The target is an SCP2 domain-containing protein from Rhodospirillales.

Target sequence: MSLSPIDRLSAVPAVLNRSPEILRKGRHFTADMGIMIDDAMTIFHILNGQITAVTPPPMVMPSYDFAISAAAPTWIQFWQPAPPPRRHDIMGLLRAGDMHFTGNLQPMMAHLFYVKAVLELPRQIGTEQ

Starting binder sequence: RRRRRRRRRRRRRRQQRIIALLVAFYAVRQNGSPSERAAVYKEMREFLSEDQREDIERYFRLR

Structure prediction before any mutation:
């Protein structure tokens, strides 16, 4: 019935493909984006705004451009359909010390609203059967 | 060795500045005056793609 946080991530490419406004925001964005939940990393391989491959955990010596990490409870709150006010924005979580950004952050900054939108897509997955 | 250390320090400072700007951006979105938002955006602008610049300018009503 309910999907684990990692399983929600694996379903994101299909939701993104149905989201033309998000795809357009990222049409010039190409990067390997790591998403760390506790100690488990998933890598989205993004080419011009499309997730062309997903590398699931576990992995040895992961290779990515930048990563966004938090504990599983933080991601679970963030992915609620109507998250609490302080749990709804990755930059708010960053300020609170509950989310961390590492690696080469320049491409993430350059396409901030695309990255935000992609990371919010799991809100649509875990609430639907 | 010295060139690797200089590049790592420069990269670290750039990442730290990006983090600081993201936190500032969040703060002025929540409670910023128009002038405070414009000041933060001015600092962010060099890091943003042209598409992202248009989106943020629209979002903050800077245009």
């Amino acid at each position: 019935m309910s999907l684990s946080p990692i399983d929600r991530l694996s379903a994101v490419p299909a939701v993104l493909n149905r989201s033309p406004e998000i795809l357009r925001k990222g049409r010039h964005f190409t990067a390997d984006m790591g998403i760390m939940i506790d100690d488990a990393m998933t890598i989205f391989h993004i080419l011009n705004g499309q997730i062309t491959a997903v590398t699931p955990p576990p992995m040895v010596m992961p290779s990515y451009d930048f990563a966004i990490s938090a504990a599983a409870p933080t991601w679970i709150q963030f992915w609620q359909p109507a998250p609490p006010p302080r749990r709804h924005d990755i930059m708010g979580l960053l300020r609170a010390g509950d989310m961390h950004f590492t690696g080469n952050l320049q491409p993430m900054m350059a396409h901030l609203f695309y990255v935000k939108a992609v990371l919010e897509l799991p809100r649509q997955i875990g609430t639907e059967q | 060795r010295r060139r690797r250390r200089r590049r790592r320090r420069r990269r670290r400072r750039r990442q730290q500045r990006i983090i600081a700007l993201l936190v500032a951006f969040y703060a002025v979105r929540q409670n910023g005056s128009p002038s405070e938002r414009a000041a933060v955006y001015k600092e962010m602008r060099e890091f943003l793609s042209e598409d992202q610049r248009e989106d943020i300018e629209r979002y903050f009503r800077l245009r």

All structures and binding effects described here are computed rather than measured, and the predictions may be mistaken.

The L22A/S49V mutant scores far below the starting design, which remains the baseline. In the binder's first helix, Leu22 lies against target Met91, Leu94, Phe101, Met109 and Leu112, whereas alanine reaches only the methionines. Val49, in a binder loop, keeps the backbone hydrogen bond to target Ala110 but loses the one made by the serine hydroxyl. An underfilled hydrophobic patch is a likely cause, although the two changes are not separated.

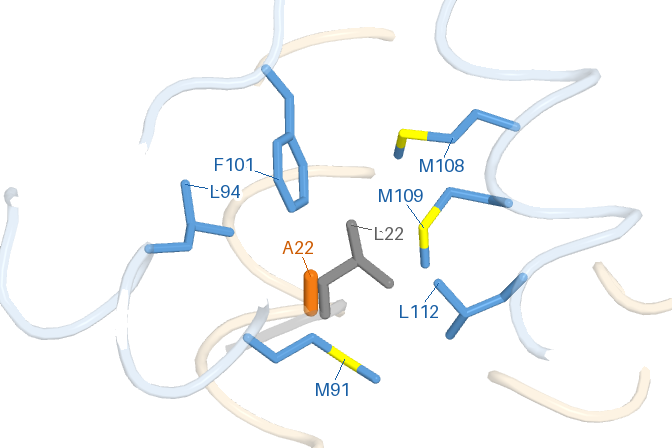
L22A beside target Met91, Leu94, Phe101, Met109 and Leu112, with the old side chain gray, the new one orange and target residues blue. The close-ups each come from a single predicted structure, whose polar contacts are dashed; some don't hold up in repeat predictions, and the text doesn't count them.

For F47H/D55L, the predicted effect is strongly negative. In the baseline, binder Phe47 of the second helix rests on target Met109, and Asp55 of the third helix forms a salt bridge with target Lys25. Histidine is more polar and leucine cannot pair with a charge, but the mutant cannot be placed reliably on the target, so its contacts are unknown.

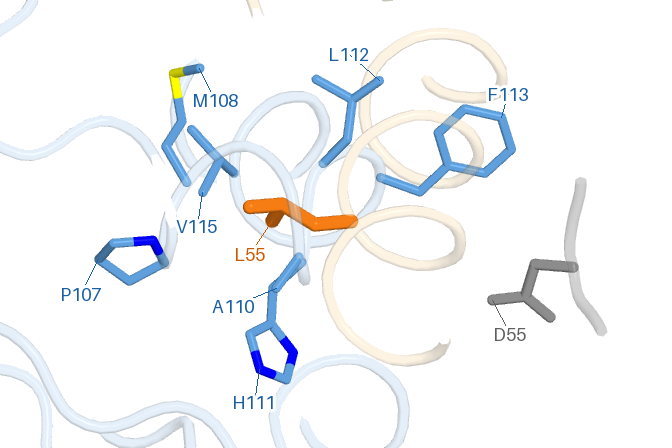
D55L, overlaid on the earlier design's pose, near target Ala110, His111, Leu112 and Phe113.

L48V/Q52F is predicted to boost binding and becomes the baseline. In the binder loop, Gln52 gives up hydrogen bonds to the backbone of target Leu112 and Phe113, and Phe52 instead lies against target Lys25, His111 and Phe113. Val48 only grazes target Met109, while binder Tyr59 gains contacts with target Asp89 and Met91. Burial of the new ring may outweigh the lost hydrogen bonds, but neither change is tested alone here.

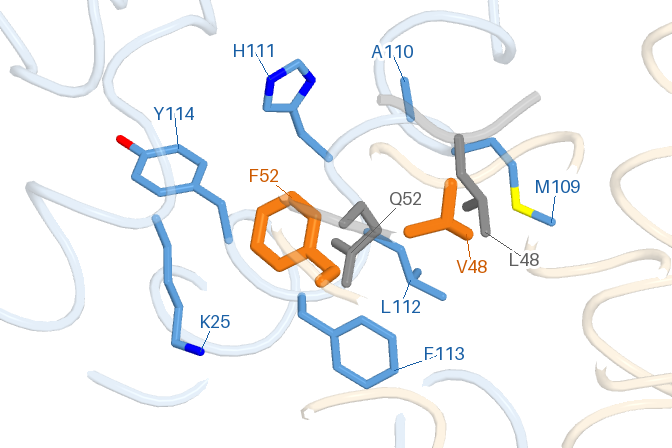
Q52F and L48V with target Lys25, Met109, Ala110, His111 and Phe113.

Q15R scores level with the baseline and is not retained. Arginine preserves this first-helix position's contact with target Leu105 but drops the hydrogen bond to the backbone of target Gly103, which apparently contributes little.

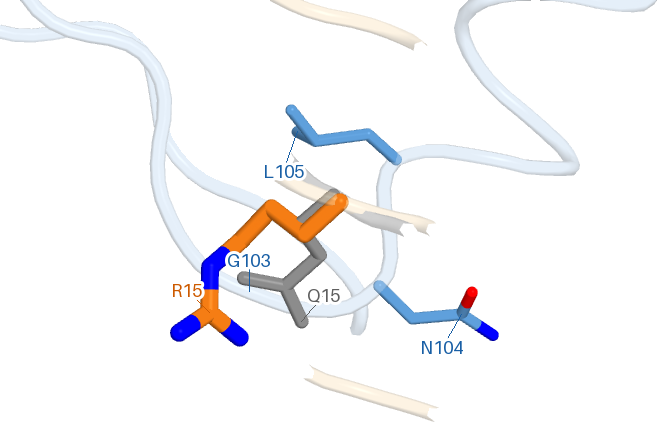
Q15R next to target Gly103, Asn104 and Leu105.

The predicted effect of A27D is positive, and the change joins L48V/Q52F in the baseline. Ala27, in the binder's first helix, hardly reaches target Arg95, whereas aspartate lies against it and forms a salt bridge. Binder Val48 also settles onto target Phe113. The new charge pair is the most direct explanation for the gain.

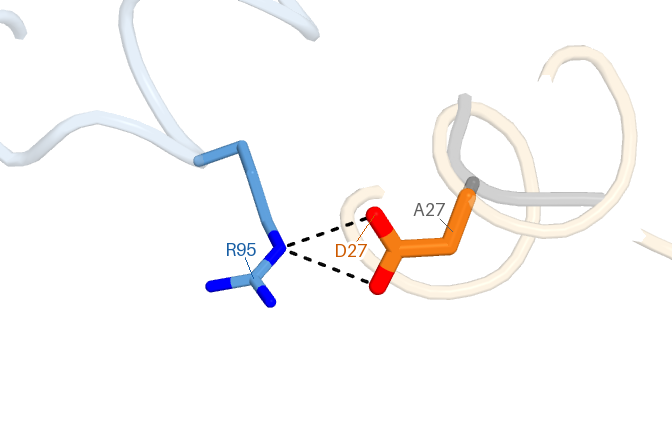
A27D facing target Arg95.

R12E/V28T leaves predicted binding essentially unchanged and is set aside. Neither first-helix position has a persistent contact with the target before or after, which probably explains why a charge reversal and an added hydroxyl are tolerated.

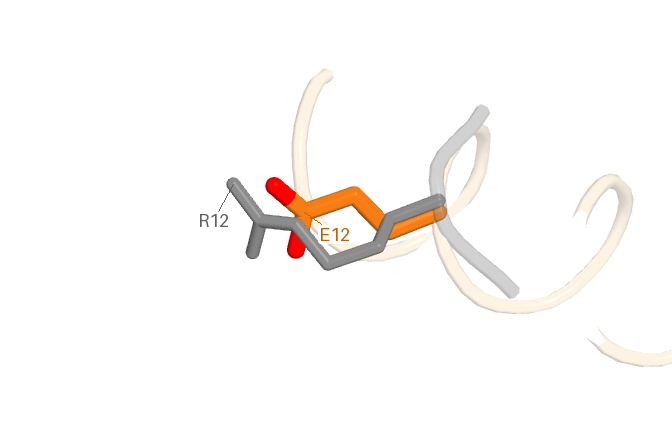
R12E, with no target residue near enough to be drawn.

R11Q/L22A is expected to hurt. Binder Arg11 only brushes target Asn104, so glutamine has little to lose. Ala22 retains just target Met91 from the patch that leucine covers, and binder Phe47 leaves target Met109. Both mutants carrying L22A fall below their baselines, suggesting that this position needs hydrophobic bulk.

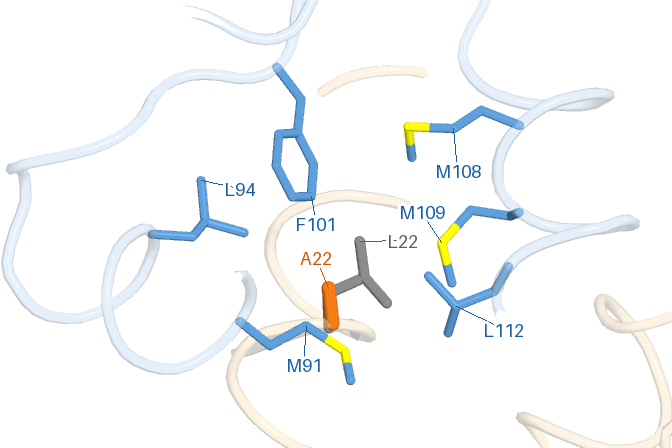
L22A against target Met91, Leu94, Phe101, Met109 and Leu112.

For Q15R/S49D, the predicted effect is neutral, and the baseline stands. Binder Arg15 still touches target Leu105, and Asp49 keeps the hydrogen bond to target Ala110. That bond joins the two backbones, so it need not depend on a particular side chain.

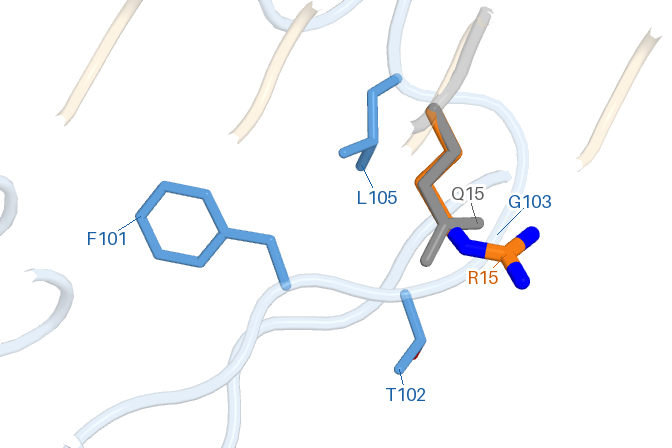
Q15R near target Phe101, Thr102, Gly103 and Leu105.

D51E scores about the same as the baseline and is not adopted. The longer acid in the binder loop preserves the salt bridge with target Arg27, suggesting that either length serves. Binder Ser49 regains a hydrogen bond to the backbone of target Ala110 without evident benefit.

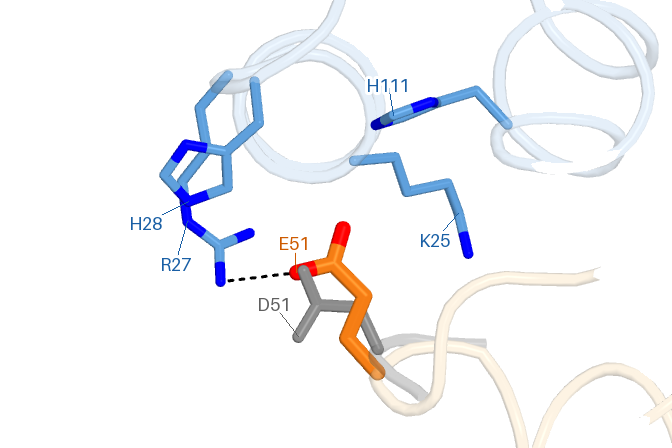
D51E with target Lys25, Arg27, His28 and His111.

F52L is predicted to diminish binding sharply. Leucine still meets target Lys25 and His111 but no longer reaches Phe113, and binder Val48 loses target Met109 and Phe113. New contacts elsewhere, including binder Asp51 with target His28, do not compensate. This single change shows that the ring matters to the prediction, perhaps because its broad face fills the site and steadies the loop.

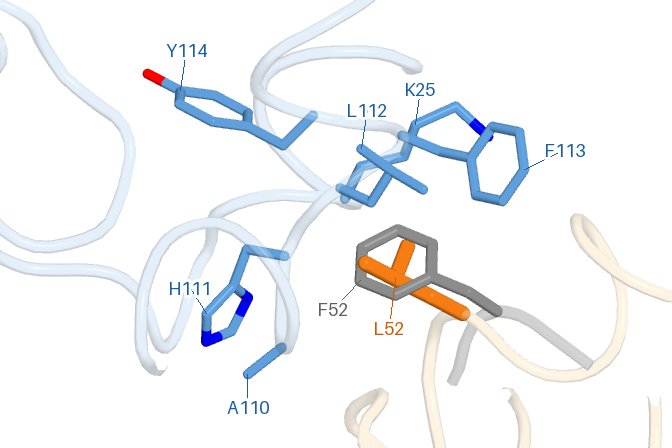
F52L among target Lys25, His111, Leu112 and Phe113.

R29Q/F52L scores far below the baseline. Glutamine removes the salt bridge between the binder's first helix and target Asp89, and binder Tyr59 leaves target Asp89 and Met91. Leu52 now touches target His111, Leu112 and Phe113 but not Lys25, so merely reaching Phe113 seems insufficient. Because F52L alone is very costly, the share due to R29Q is unclear.

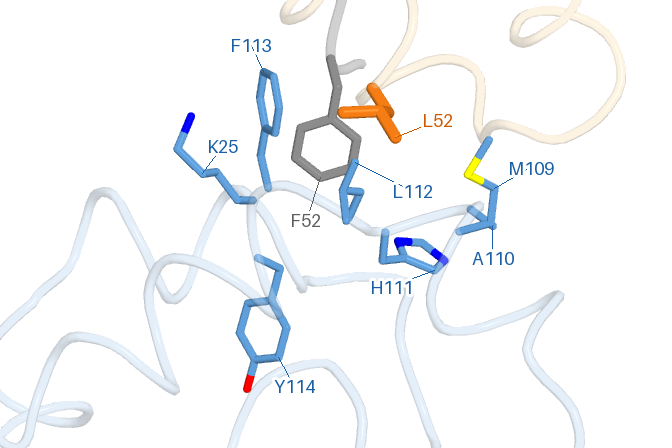
F52L beside target Lys25, His111, Leu112 and Phe113.

V23I is expected neither to help nor to hurt, and valine stays. Both branched side chains in the binder's first helix rest on target Leu94 and Arg95, and the extra carbon finds no new partner.

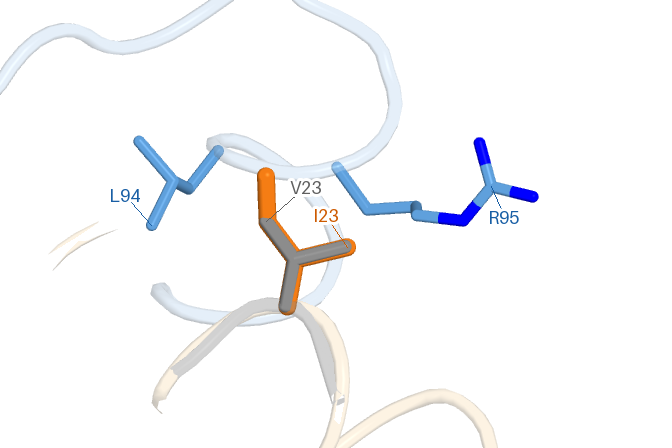
V23I against target Leu94 and Arg95.

The predicted effect of R29Y/I56Y is large and negative. Binder Tyr29 loses the salt bridge to target Asp89. In the third helix, Tyr56 keeps isoleucine's contact with target Phe113, adds Leu112 and hydrogen-bonds to the backbone of Met109. However, binder Phe25 loses target Phe113 and Val48 loses target Met109. Crowding by the ring, the missing charge pair, or both may be responsible.

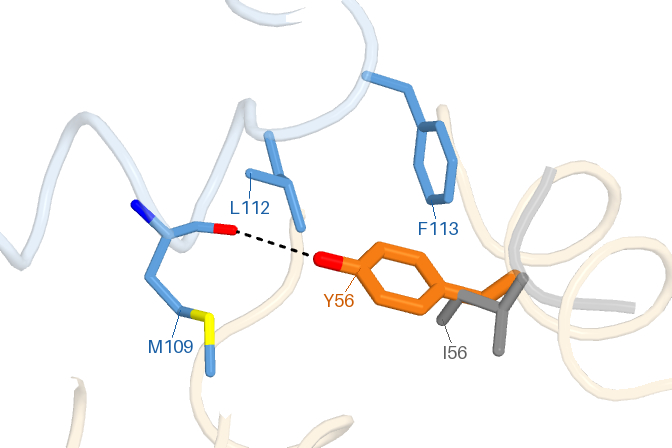
I56Y with target Met109, Leu112 and Phe113.

F25L/F47Y is predicted to diminish binding. Phe25, in the binder's first helix, spans target Met91 and Phe113, whereas leucine only skims Met91. Binder Tyr47 maintains phenylalanine's contact with target Met109. The contacts therefore point to the smaller residue at position 25, though the added hydroxyl at 47 cannot be excluded.

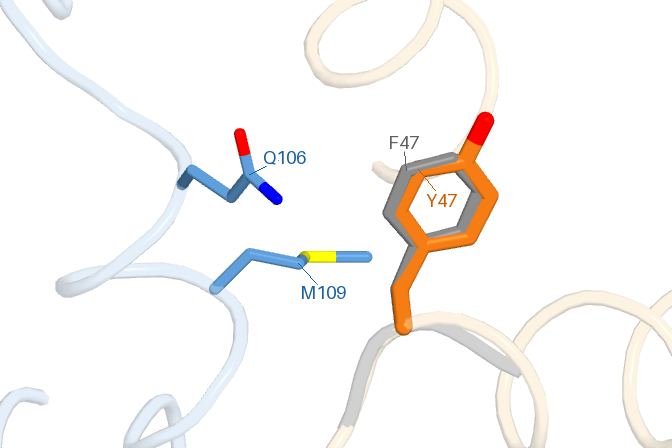
F47Y near target Gln106 and Met109.

V23I/F47M scores on a par with the baseline and is not carried forward. Binder Ile23 again lies on target Leu94 and Arg95, and Met47 takes over the contact with target Met109. A flexible hydrophobic side chain thus appears able to replace the ring at 47.

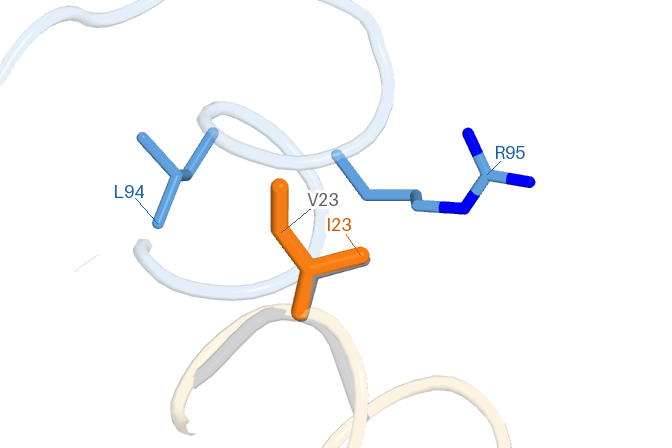
V23I alongside target Leu94 and Arg95.

F25N/V48L is expected to hurt considerably. Binder Asn25, small and polar, loses target Phe113 and scarcely meets Met91. Restoring leucine at binder position 48 keeps target Phe113 but gives up Met109. As with F25L, removing the ring plausibly leaves hydrophobic surface poorly covered, although the loop change may contribute.

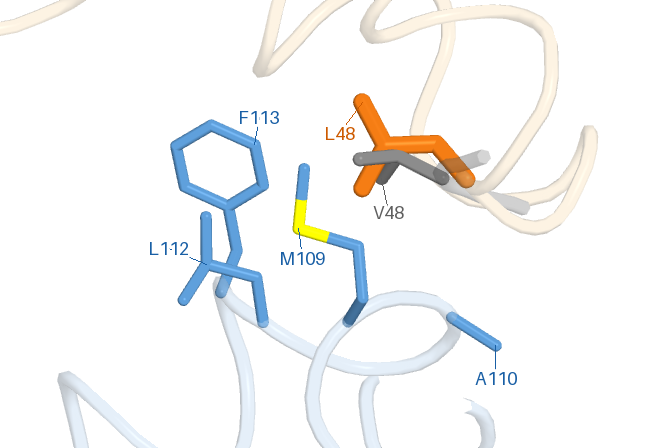
V48L near target Met109, Ala110, Leu112 and Phe113.

With D51E/F52S, the predicted effect is strongly negative. Binder Glu51 keeps its salt bridge with target Arg27 and adds a hydrogen bond to His28. Ser52 bonds to the backbone of target Ala110 but abandons the ring's contacts with Lys25, His111 and Phe113. Since D51E alone is neutral, losing Phe52 is the probable cause.

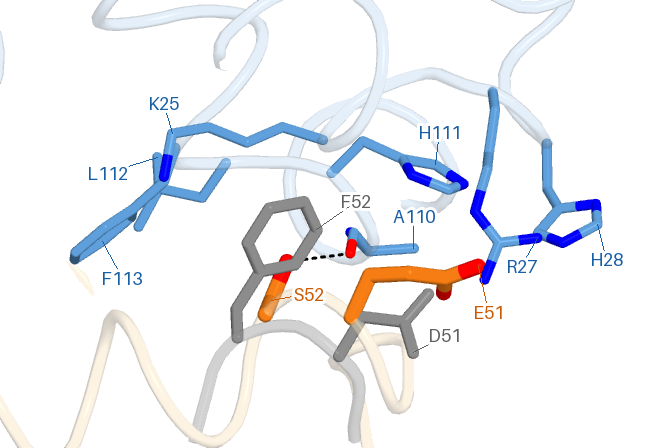
F52S and D51E with target Lys25, Arg27, His28, Ala110, His111 and Phe113.

D27E/M44W scores far below the baseline. Binder Glu27 preserves the salt bridge with target Arg95. In the second helix, Met44 touches only target Met109, while tryptophan also reaches Met91, Leu112 and Phe113. At the same time, binder Phe25 loses target Phe113 and Arg29 loses its salt bridge with target Asp89. The bulky indole may disrupt better interactions than it supplies.

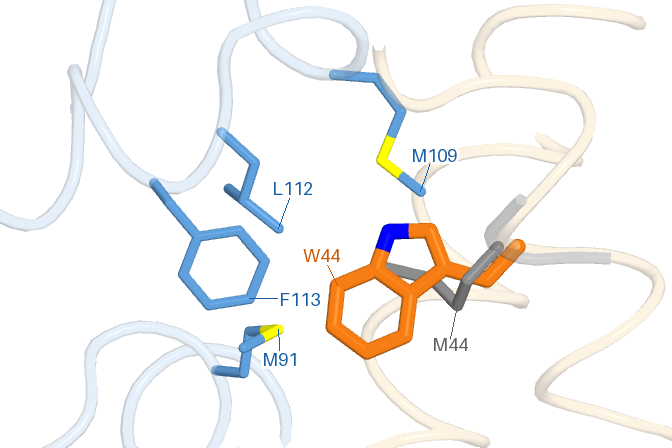
M44W among target Met91, Met109, Leu112 and Phe113.

R11K/I56T is expected to hurt. Binder Lys11 keeps the positive charge and sheds only a marginal contact with target Asn104. Thr56, smaller and more polar than isoleucine, makes only glancing contact with target Phe113, which is the likelier source of the decline.

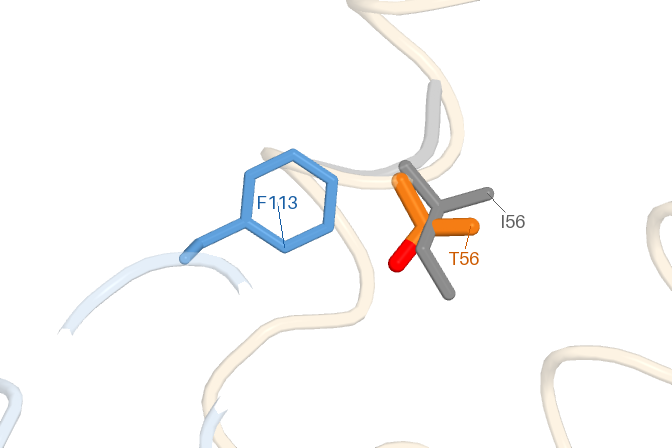
I56T next to target Phe113.

The best design overall carries A27D/L48V/Q52F and scores far above the starting design, with a confidently predicted interface.

Final binder sequence: RRRRRRRRRRRRRRQQRIIALLVAFYDVRQNGSPSERAAVYKEMREFVSEDFREDIERYFRLR

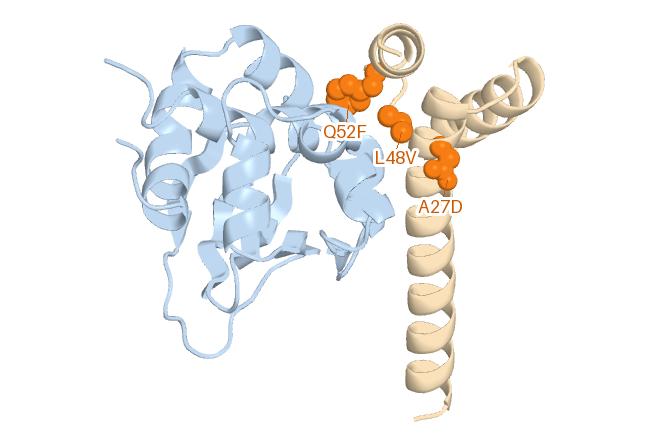
The final complex, with the target pale blue, the binder pale orange and side chains that differ from the start as orange spheres.

The predictions favor a binder that covers the hydrophobic surface formed by target Met91, Leu94, Phe101, Leu105, Met109, Leu112 and Phe113 with closely fitting side chains. Binder Leu22 sits at its center, supported by Ile18, Ile19 and Tyr26. Around target Phe113, the preferred binder residues are phenylalanine at 52 and 25 and isoleucine at 56. The evidence is firmest for Phe52, as the others are altered only in pairs. Binder Met44, Val48 and either phenylalanine or methionine at 47 cover target Met109, and valine or isoleucine serves at 23.

Around this core, the predictions favor complementary charges. Binder Asp27 against target Arg95 is predicted to help on its own, and either acid at binder position 51 pairs with target Arg27. Binder Arg29 with target Asp89 and binder Asp55 with target Lys25 also appear worth keeping, although neither is tested in isolation. Binder positions 12, 15 and 28 tolerate the changes tried, as does 49 with aspartate.

The changes to avoid are smaller or more polar residues at binder positions 22, 25, 52 and 56, and probably large rings at 44 or 56, where added contacts coincide with losses by neighboring residues.